# Designing a minibinder for YajC

The binder covers a surface of the bacterial Sec translocon accessory complex subunit YajC that is built mostly from strands, with adjoining loops and a short helical stretch. Nonpolar side chains lie there among polar groups and accessible backbone. The starting design, an 88-residue minibinder, meets this surface with helices 1 and 2.

Target sequence: MFKGKRHKEHQAMLSKLAAGDEVVTAGGLLGKVTEVNDSFVTVEIADGVRIKVQRQQISQLVPKGTYKSA

Starting design: PSEAERIIRQAQGLVRYLRIMAGKGQREGADPETLEVIQEQLQVLGQLIRAARAANRGDSRALRSIDRLEQQARQLQAVHRELRAAAQ

A model of the two together, with the target as the first chain:
Amino acid sequence: MFKGKRHKEHQAMLSKLAAGDEVVTAGGLLGKVTEVNDSFVTVEIADGVRIKVQRQQISQLVPKGTYKSA
Amino acid sequence: PSEAERIIRQAQGLVRYLRIMAGKGQREGADPETLEVIQEQLQVLGQLIRAARAANRGDSRALRSIDRLEQQARQLQAVHRELRAAAQ
Repeated sequence: MFKGKRHKEHQAMLSKLAAGDEVVTAGGLLGKVTEVNDSFVTVEIADGVRIKVQRQQISQLVPKGTYKSA
Repeated sequence: PSEAERIIRQAQGLVRYLRIMAGKGQREGADPETLEVIQEQLQVLGQLIRAARAANRGDSRALRSIDRLEQQARQLQAVHRELRAAAQ
């Protein structure tokens, strides 16, 4: 079942999110995780600027160094 | 991308994310925590728009993009007010 594999992979990524991870949100916003809570993930999107993103709205992890260089 | 261009890009991304949150709220309702987060995110968007204007002084193409961001921010503020009213 190819559909279930992508869902399982996304849920596994969400369960492992941690501070220091670099992510892309729904809508394509790049940032660095500073804190993970049950419902929301705090994401730095510029120096000193943090937003809260619903956990399910984190689309993917990106390699470390991506946020700084992009 | 320059720092000046990056600020605009991140503000545009925040607008796209806020539209997703607000759209879900319109379809499903928004709880008080979500309404507070949207309000905080609109304040952050205002901060980014001001920073973008400062970083792009004298760049008329960038300033037109920033004007569009301000219009989008006002639209999102109106949607947020509607979500709060519906939650009453």

Every structure and binding outcome here comes from computation, not measurement. Each mutant is made from and compared with the working design, the best so far. Target residues are marked as such; all others belong to the binder.

## 1. R9L

Is complex formation with the target predicted to be favoured or disfavoured by R9L?

Prediction: Strongly disfavoured. R9, on helix 1, hydrogen-bonds to the backbone of target A70, at the end of the chain. A leucine side chain cannot make that bond and finds no lasting partner. Q10 also loses its bond to the target L30 backbone, and L48 its contact with target V49. R9 stays.

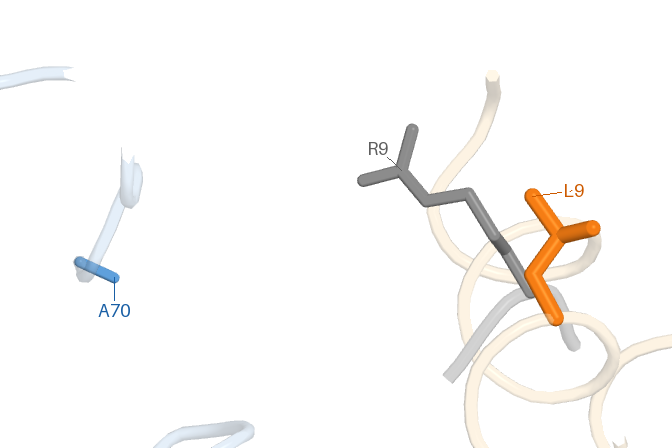
R9L beside target A70, with the old side chain gray, the new one orange and the target blue. The close-ups each come from a single predicted structure, whose polar contacts are dashed; the description keeps to bonds found in a majority of the models.

## 2. Q41D

Is the Q41D mutant expected to be a stronger or weaker binder than the working design?

Prediction: Neither, about on par. Like glutamine, aspartate at this helix 2 position rests against target I51 and bonds to the target K52 backbone. It adds packing with that lysine, perhaps offsetting lost contacts of R9, Q10 and L48 with target A70, L30 and V49, respectively. Q41 stays.

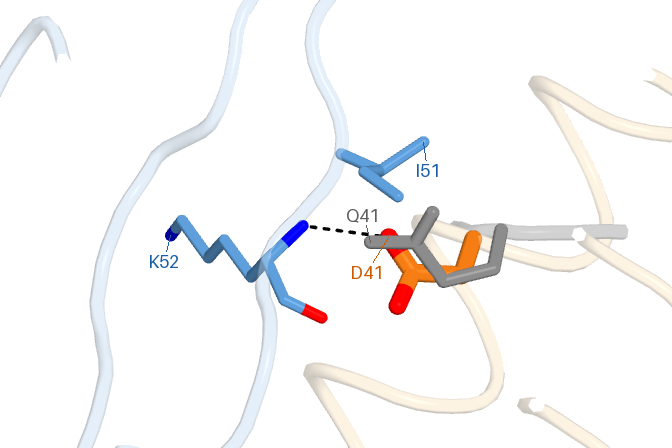
Q41D with target I51 and K52.

## 3. K24R/Q41K

True or false: relative to the working design, K24R/Q41K would favour predicted binding.

Prediction: False; it would greatly disfavour it. Beforehand, K24 on helix 1 only grazes target Q57, while Q41 engages target I51 and K52. The mutant cannot be placed reliably, so its contacts are unknown. Repulsion between K41 and target K52 is plausible, but neither mutation is tested alone. Both are dropped.

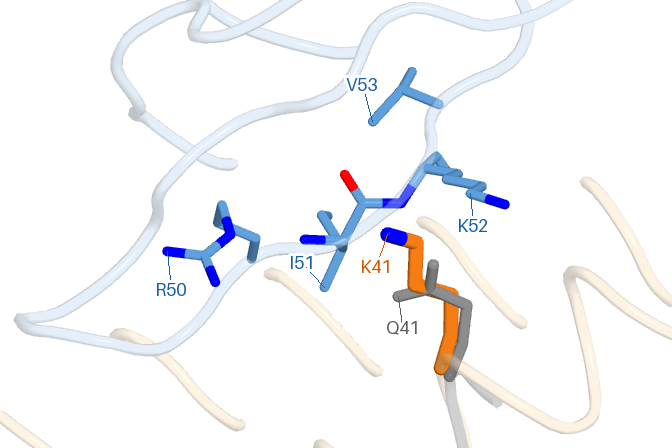
Q41K laid onto the earlier design's pose, with target R50, I51, K52 and V53.

## 4. R9K

Does R9K favour or disfavour modelled complex formation?

Prediction: It disfavours it. Lysine keeps the positive charge but loses the bond to the target A70 backbone and makes no stable contact. Together with R9L, this suggests that arginine's reach and branched hydrogen-bonding group matter beyond charge alone. R9 is retained.

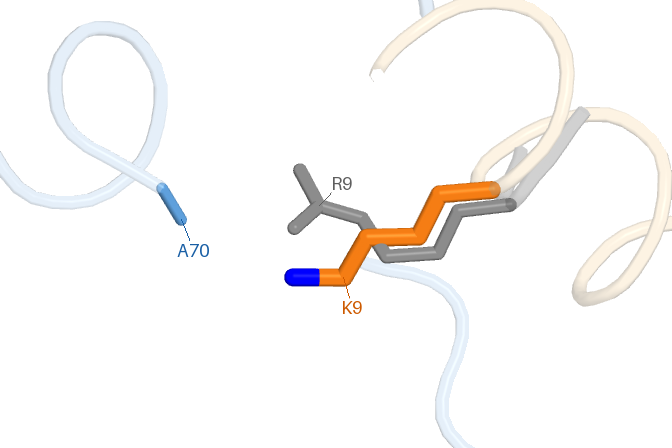
R9K with target A70.

## 5. R16I/M21S

Is R16I/M21S a stronger or weaker predicted binder than the working design?

Prediction: Stronger. On helix 1, I16 keeps arginine's packing against target G27 but gives up its backbone hydrogen bond. M21 lies against target Q54, whereas S21 only brushes target Q57. Y17 gains contact with target T25. Isoleucine may suit the surface left open by a glycine, though this comparison cannot assign credit to either mutation. Both enter the working design.

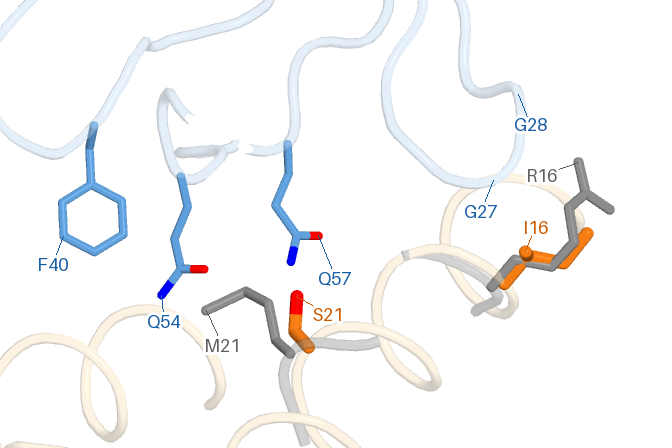
R16I/M21S with target G27, G28, F40, Q54 and Q57.

## 6. L14M

True or false: L14M is expected to improve binding over the working design.

Prediction: False; binding would be far weaker. L14, on helix 1, sits against the nonpolar target residues L29 and I51. With methionine, no dependable binding arrangement emerges. Since both side chains are nonpolar, leucine's compact, branched shape may be what this patch needs. L14 stays.

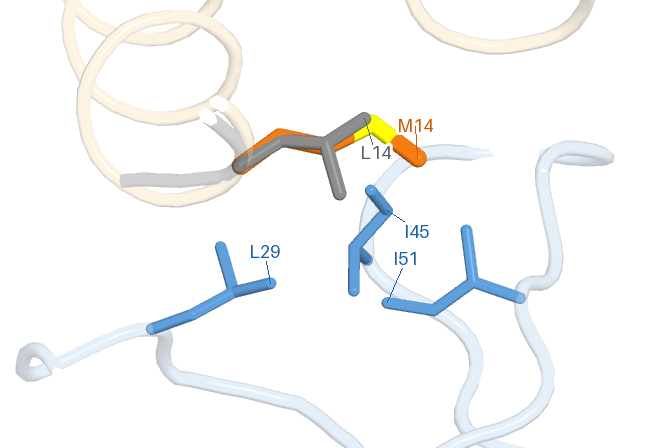
L14M laid onto the earlier design's pose, with target L29, I45 and I51.

## 7. I20V

Is computed complex formation favoured or disfavoured by I20V?

Prediction: Strongly disfavoured. I20, on helix 1, packs against target A26 in a loop. Valine, one carbon smaller, loses that contact and only skims target Q57. In this working design, the extra reach appears necessary for good packing. I20 is kept.

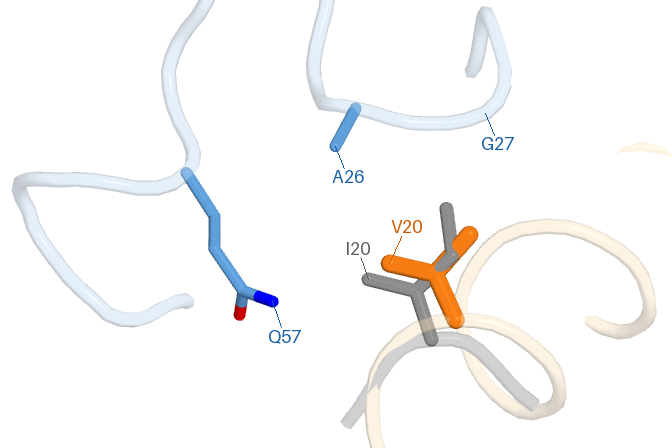
I20V with target A26, G27 and Q57.

## 8. K24L

Is the K24L mutant predicted to bind more strongly or more weakly than the working design?

Prediction: Neither; they are about level. K24 has no persistent target partner, and leucine only lightly meets target Q54 and Q57. Contacts of L14 with target I51 and Y17 with target T25 disappear without evident cost. Position 24 seems peripheral, and the mutation is not adopted.

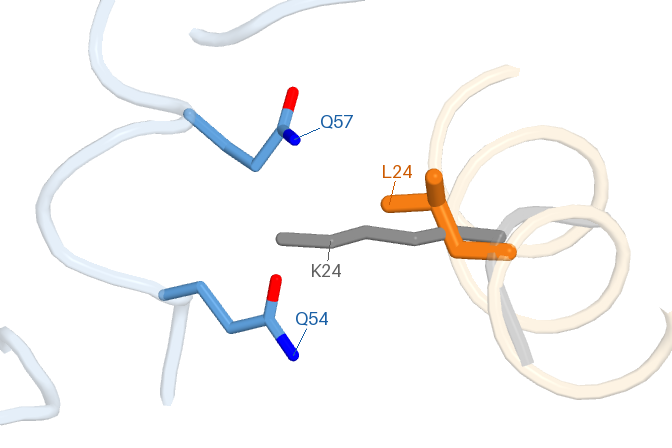
K24L with target Q54 and Q57.

## 9. R6M

True or false: relative to the working design, R6M would favour modelled binding.

Prediction: False; it would sharply disfavour it. R6, early in helix 1, hydrogen-bonds to the backbone of target Y67 and A70. Methionine is long but lacks arginine's hydrogen-bond donors, and it holds no lasting contact. Y17 also loses its packing with target T25. R6 stays.

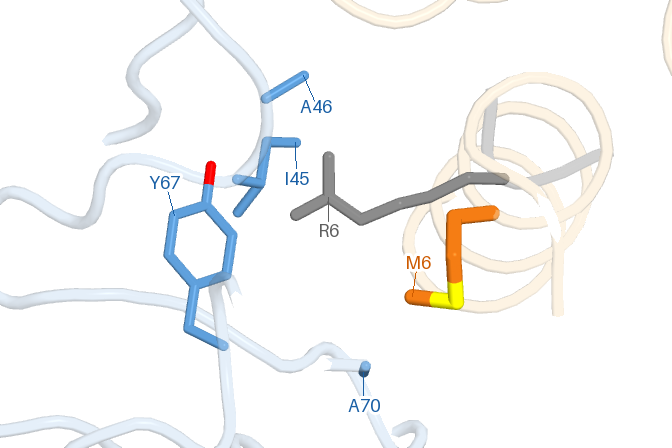
R6M with target I45, A46, Y67 and A70.

## 10. V44D

Is complex formation expected to be favoured or disfavoured by V44D?

Prediction: Heavily disfavoured. V44, on helix 2, rests on target I51, while the mutant's placement is too uncertain to describe. Pressing a carboxylate against this nonpolar side chain would probably strip away water without supplying a polar partner. V44 remains.

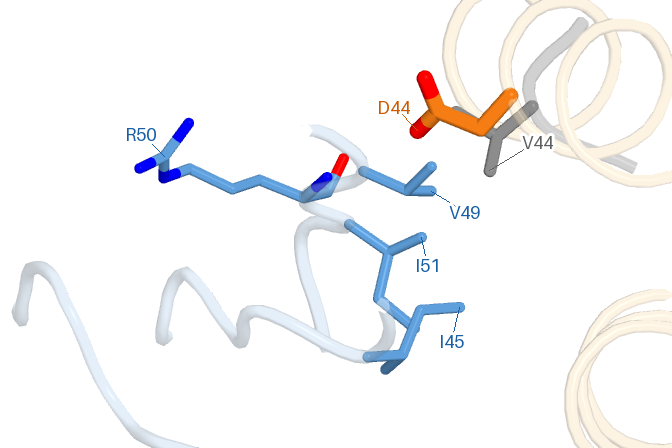
V44D with target I45, V49, R50 and I51.

## 11. L14R

Is L14R a stronger or weaker computed binder than the working design?

Prediction: Much weaker. A long, charged side chain replaces the leucine that covers target L29 and I51, and no trustworthy complex results. Charge is probably unwelcome here, but methionine's similar outcome suggests that shape matters too. L14 is retained.

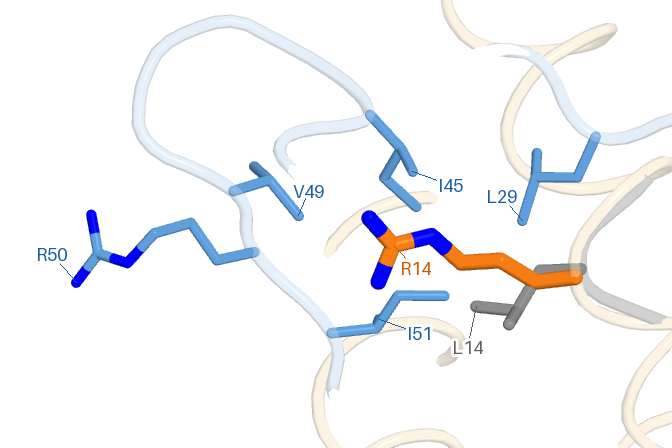
L14R laid onto the earlier design's pose, with target L29, I45, V49, R50 and I51.

## 12. R6L

True or false: R6L is predicted to strengthen binding relative to the working design.

Prediction: False; it would weaken it greatly. Leucine trades the bonds to the backbone of target Y67 and A70 for a glancing contact with target K68. As with methionine, nonpolar bulk seems unable to replace hydrogen bonding to the target's tail. R6 is kept.

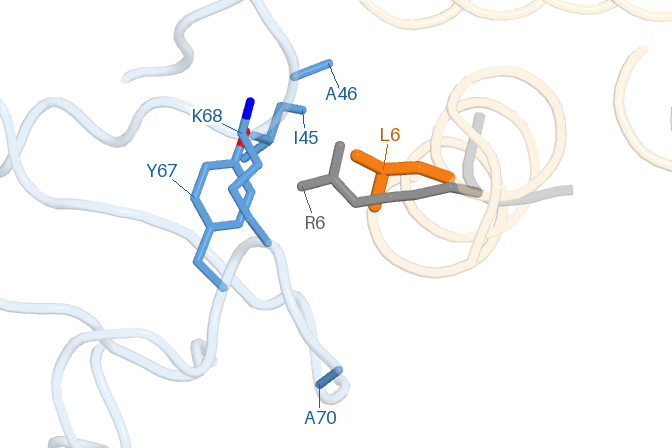
R6L with target I45, A46, Y67, K68 and A70.

## 13. E33I

Does E33I favour or disfavour predicted complex formation?

Prediction: Neither; formation is essentially unaffected. At this helix 2 position, glutamate and isoleucine both lie against target F40. The aromatic ring probably needs only some hydrocarbon surface, which glutamate's stem already offers. The working design keeps E33.

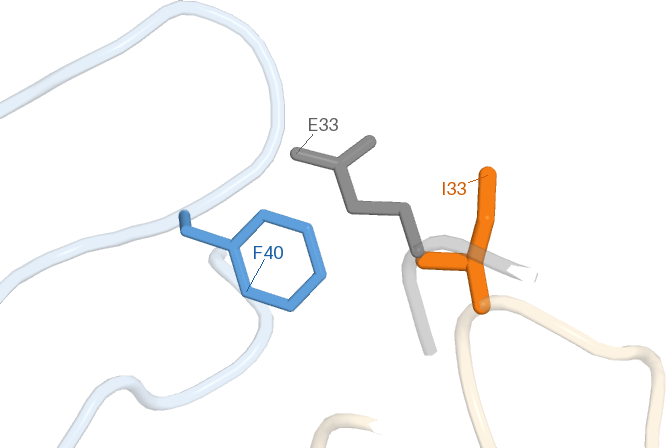
E33I with target F40.

## 14. Y17D

Is the Y17D mutant expected to be a stronger or weaker binder than the working design?

Prediction: Stronger. Y17, on helix 1, packs against target T25, V53 and Q57 and bonds to the target Q54 backbone. Aspartate instead hydrogen-bonds to target T25, Q57 and the G27 backbone, while its own backbone bonds to target Q57. A short hydrogen-bond acceptor appears to suit these clustered polar groups better than a ring.

Meanwhile, I20 gains packing with target Q57, and Q10 and L48 lose their respective contacts with target L30 and V49. Y17D joins the working design.

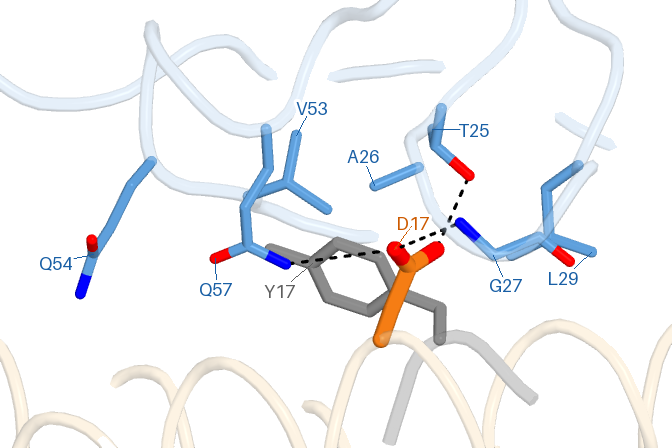
Y17D with target T25, G27, V53, Q54 and Q57.

## 15. V37A

True or false: relative to the working design, V37A would favour computed binding.

Prediction: False; binding would be about the same. V37, on helix 2, touches target F40 and K52. Alanine keeps only the aromatic contact, while V44 gains one with target V49, possibly making up the difference. V37 stays.

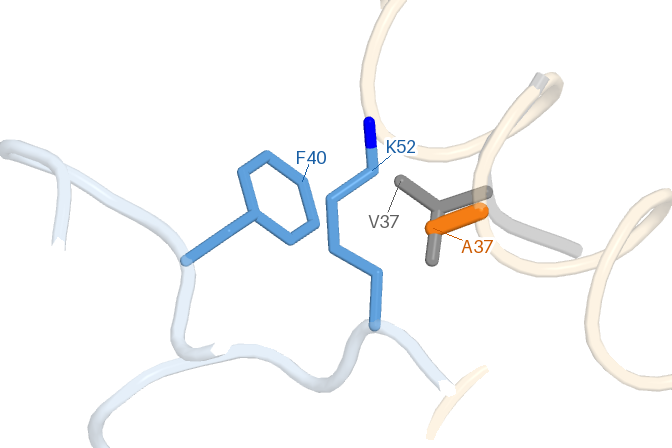
V37A with target F40 and K52.

## 16. I20V

With D17 in place, is modelled complex formation favoured or disfavoured by I20V?

Prediction: Neither; it is about unchanged. I20 now lies against target Q57, and valine preserves that contact. In mutant 7, the same mutation removes packing with target A26. Y17D seems to have changed this neighbour's role, showing how a mutation's effect can depend on its background. I20 remains.

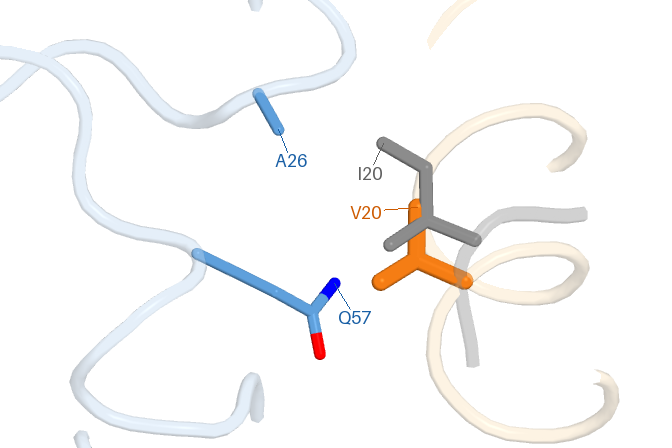
I20V with target A26 and Q57.

## 17. D17S

Is D17S a stronger or weaker predicted binder than the working design?

Prediction: Far weaker. Serine keeps a hydrogen bond to target Q57, but the bonds to target T25 and G27 vanish, as does the one from its own backbone. A lone hydroxyl apparently cannot replace the carboxylate, even with added contacts from R6 to target A70 and Q10 to target L30. D17 is retained.

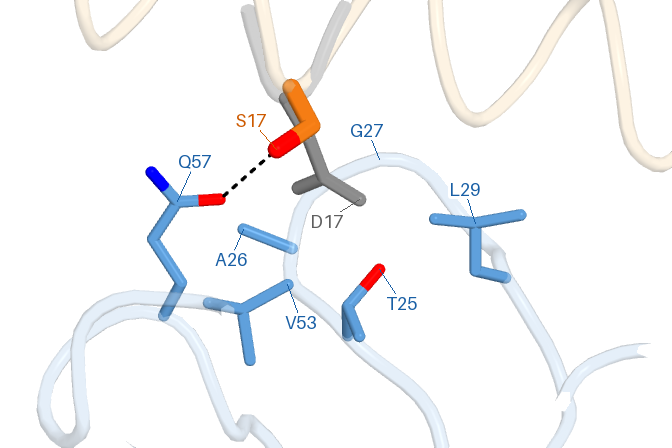
D17S with target T25, A26, G27, L29, V53 and Q57.

## 18. E33M

True or false: E33M is expected to improve binding over the working design.

Prediction: False; binding would be essentially unaffected. Methionine rests on target F40, as glutamate and isoleucine do, suggesting a tolerant position. Q10 and E40 gain bonds to the backbone of target L30 and K52, respectively, and I20 reaches target A26, while L14 loses target I51. The added contacts bring no clear benefit, and E33 stays.

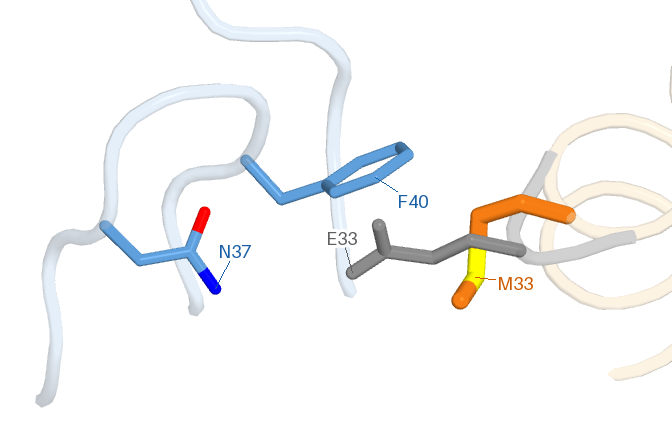
E33M with target N37 and F40.

## 19. S21M

Is complex formation predicted to be favoured or disfavoured by S21M?

Prediction: Favoured. S21 now hydrogen-bonds to target Q57, and methionine exchanges that bond for packing against target Q54. Covering this surface may be worth more than bonding to a residue that D17 already engages. The mutation is adopted, restoring the starting residue. This hints that R16I drives the gain in mutant 5, although the background differs.

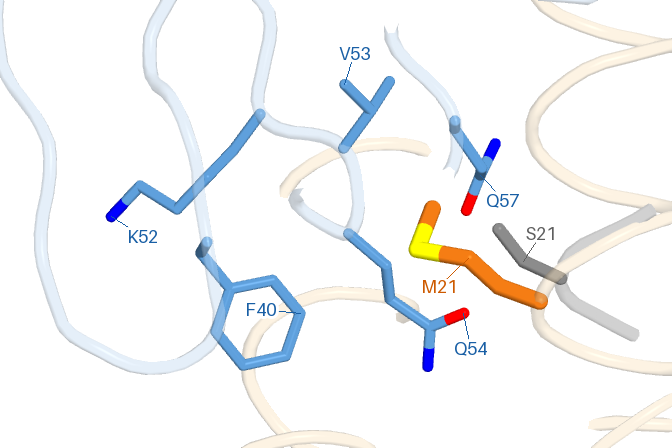
S21M with target F40, K52, V53, Q54 and Q57.

## The final design and what YajC asks of a binder

Mutant 19 is the best design overall. Its net change is R16I/Y17D, its interface is modelled with confidence, and it is predicted to bind far better than the starting design.

Final sequence: PSEAERIIRQAQGLVIDLRIMAGKGQREGADPETLEVIQEQLQVLGQLIRAARAANRGDSRALRSIDRLEQQARQLQAVHRELRAAAQ

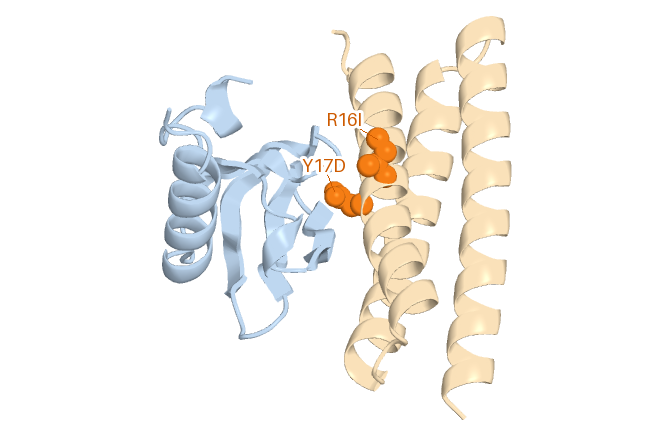
The whole final complex, with the target pale blue, the binder pale orange and the side chains changed by R16I/Y17D as orange spheres.

On helix 1, the predictions favour a hydrogen-bond network surrounded by packing. Aspartate at 17 links target T25, G27 and Q57, outperforming tyrosine and serine. Around it, nonpolar I16, I20 and M21 cover target G27, Q57 and Q54, respectively. Leucine at 14 meets target I51, while Q10 packs against target L29 and I45 and bonds to the latter's backbone. Arginine is preferred at 6 and 9, although their earlier bonds to the target's tail are not among the final contacts.

On helix 2, Q41 bonds to the backbone of target K52, and E40, which is never varied, forms a salt bridge with that lysine. Aspartate is tolerated at 41, and positions 33 and 37 accept each side chain tried against target F40.

The predictions argue against methionine or arginine at 14, aspartate at 44, serine at 17 and replacing R6 or R9. Lysine at 41 is suspect but is tested only alongside K24R. Shortening I20 is best avoided unless the smaller side chain can keep its packing, as valine does with D17 present.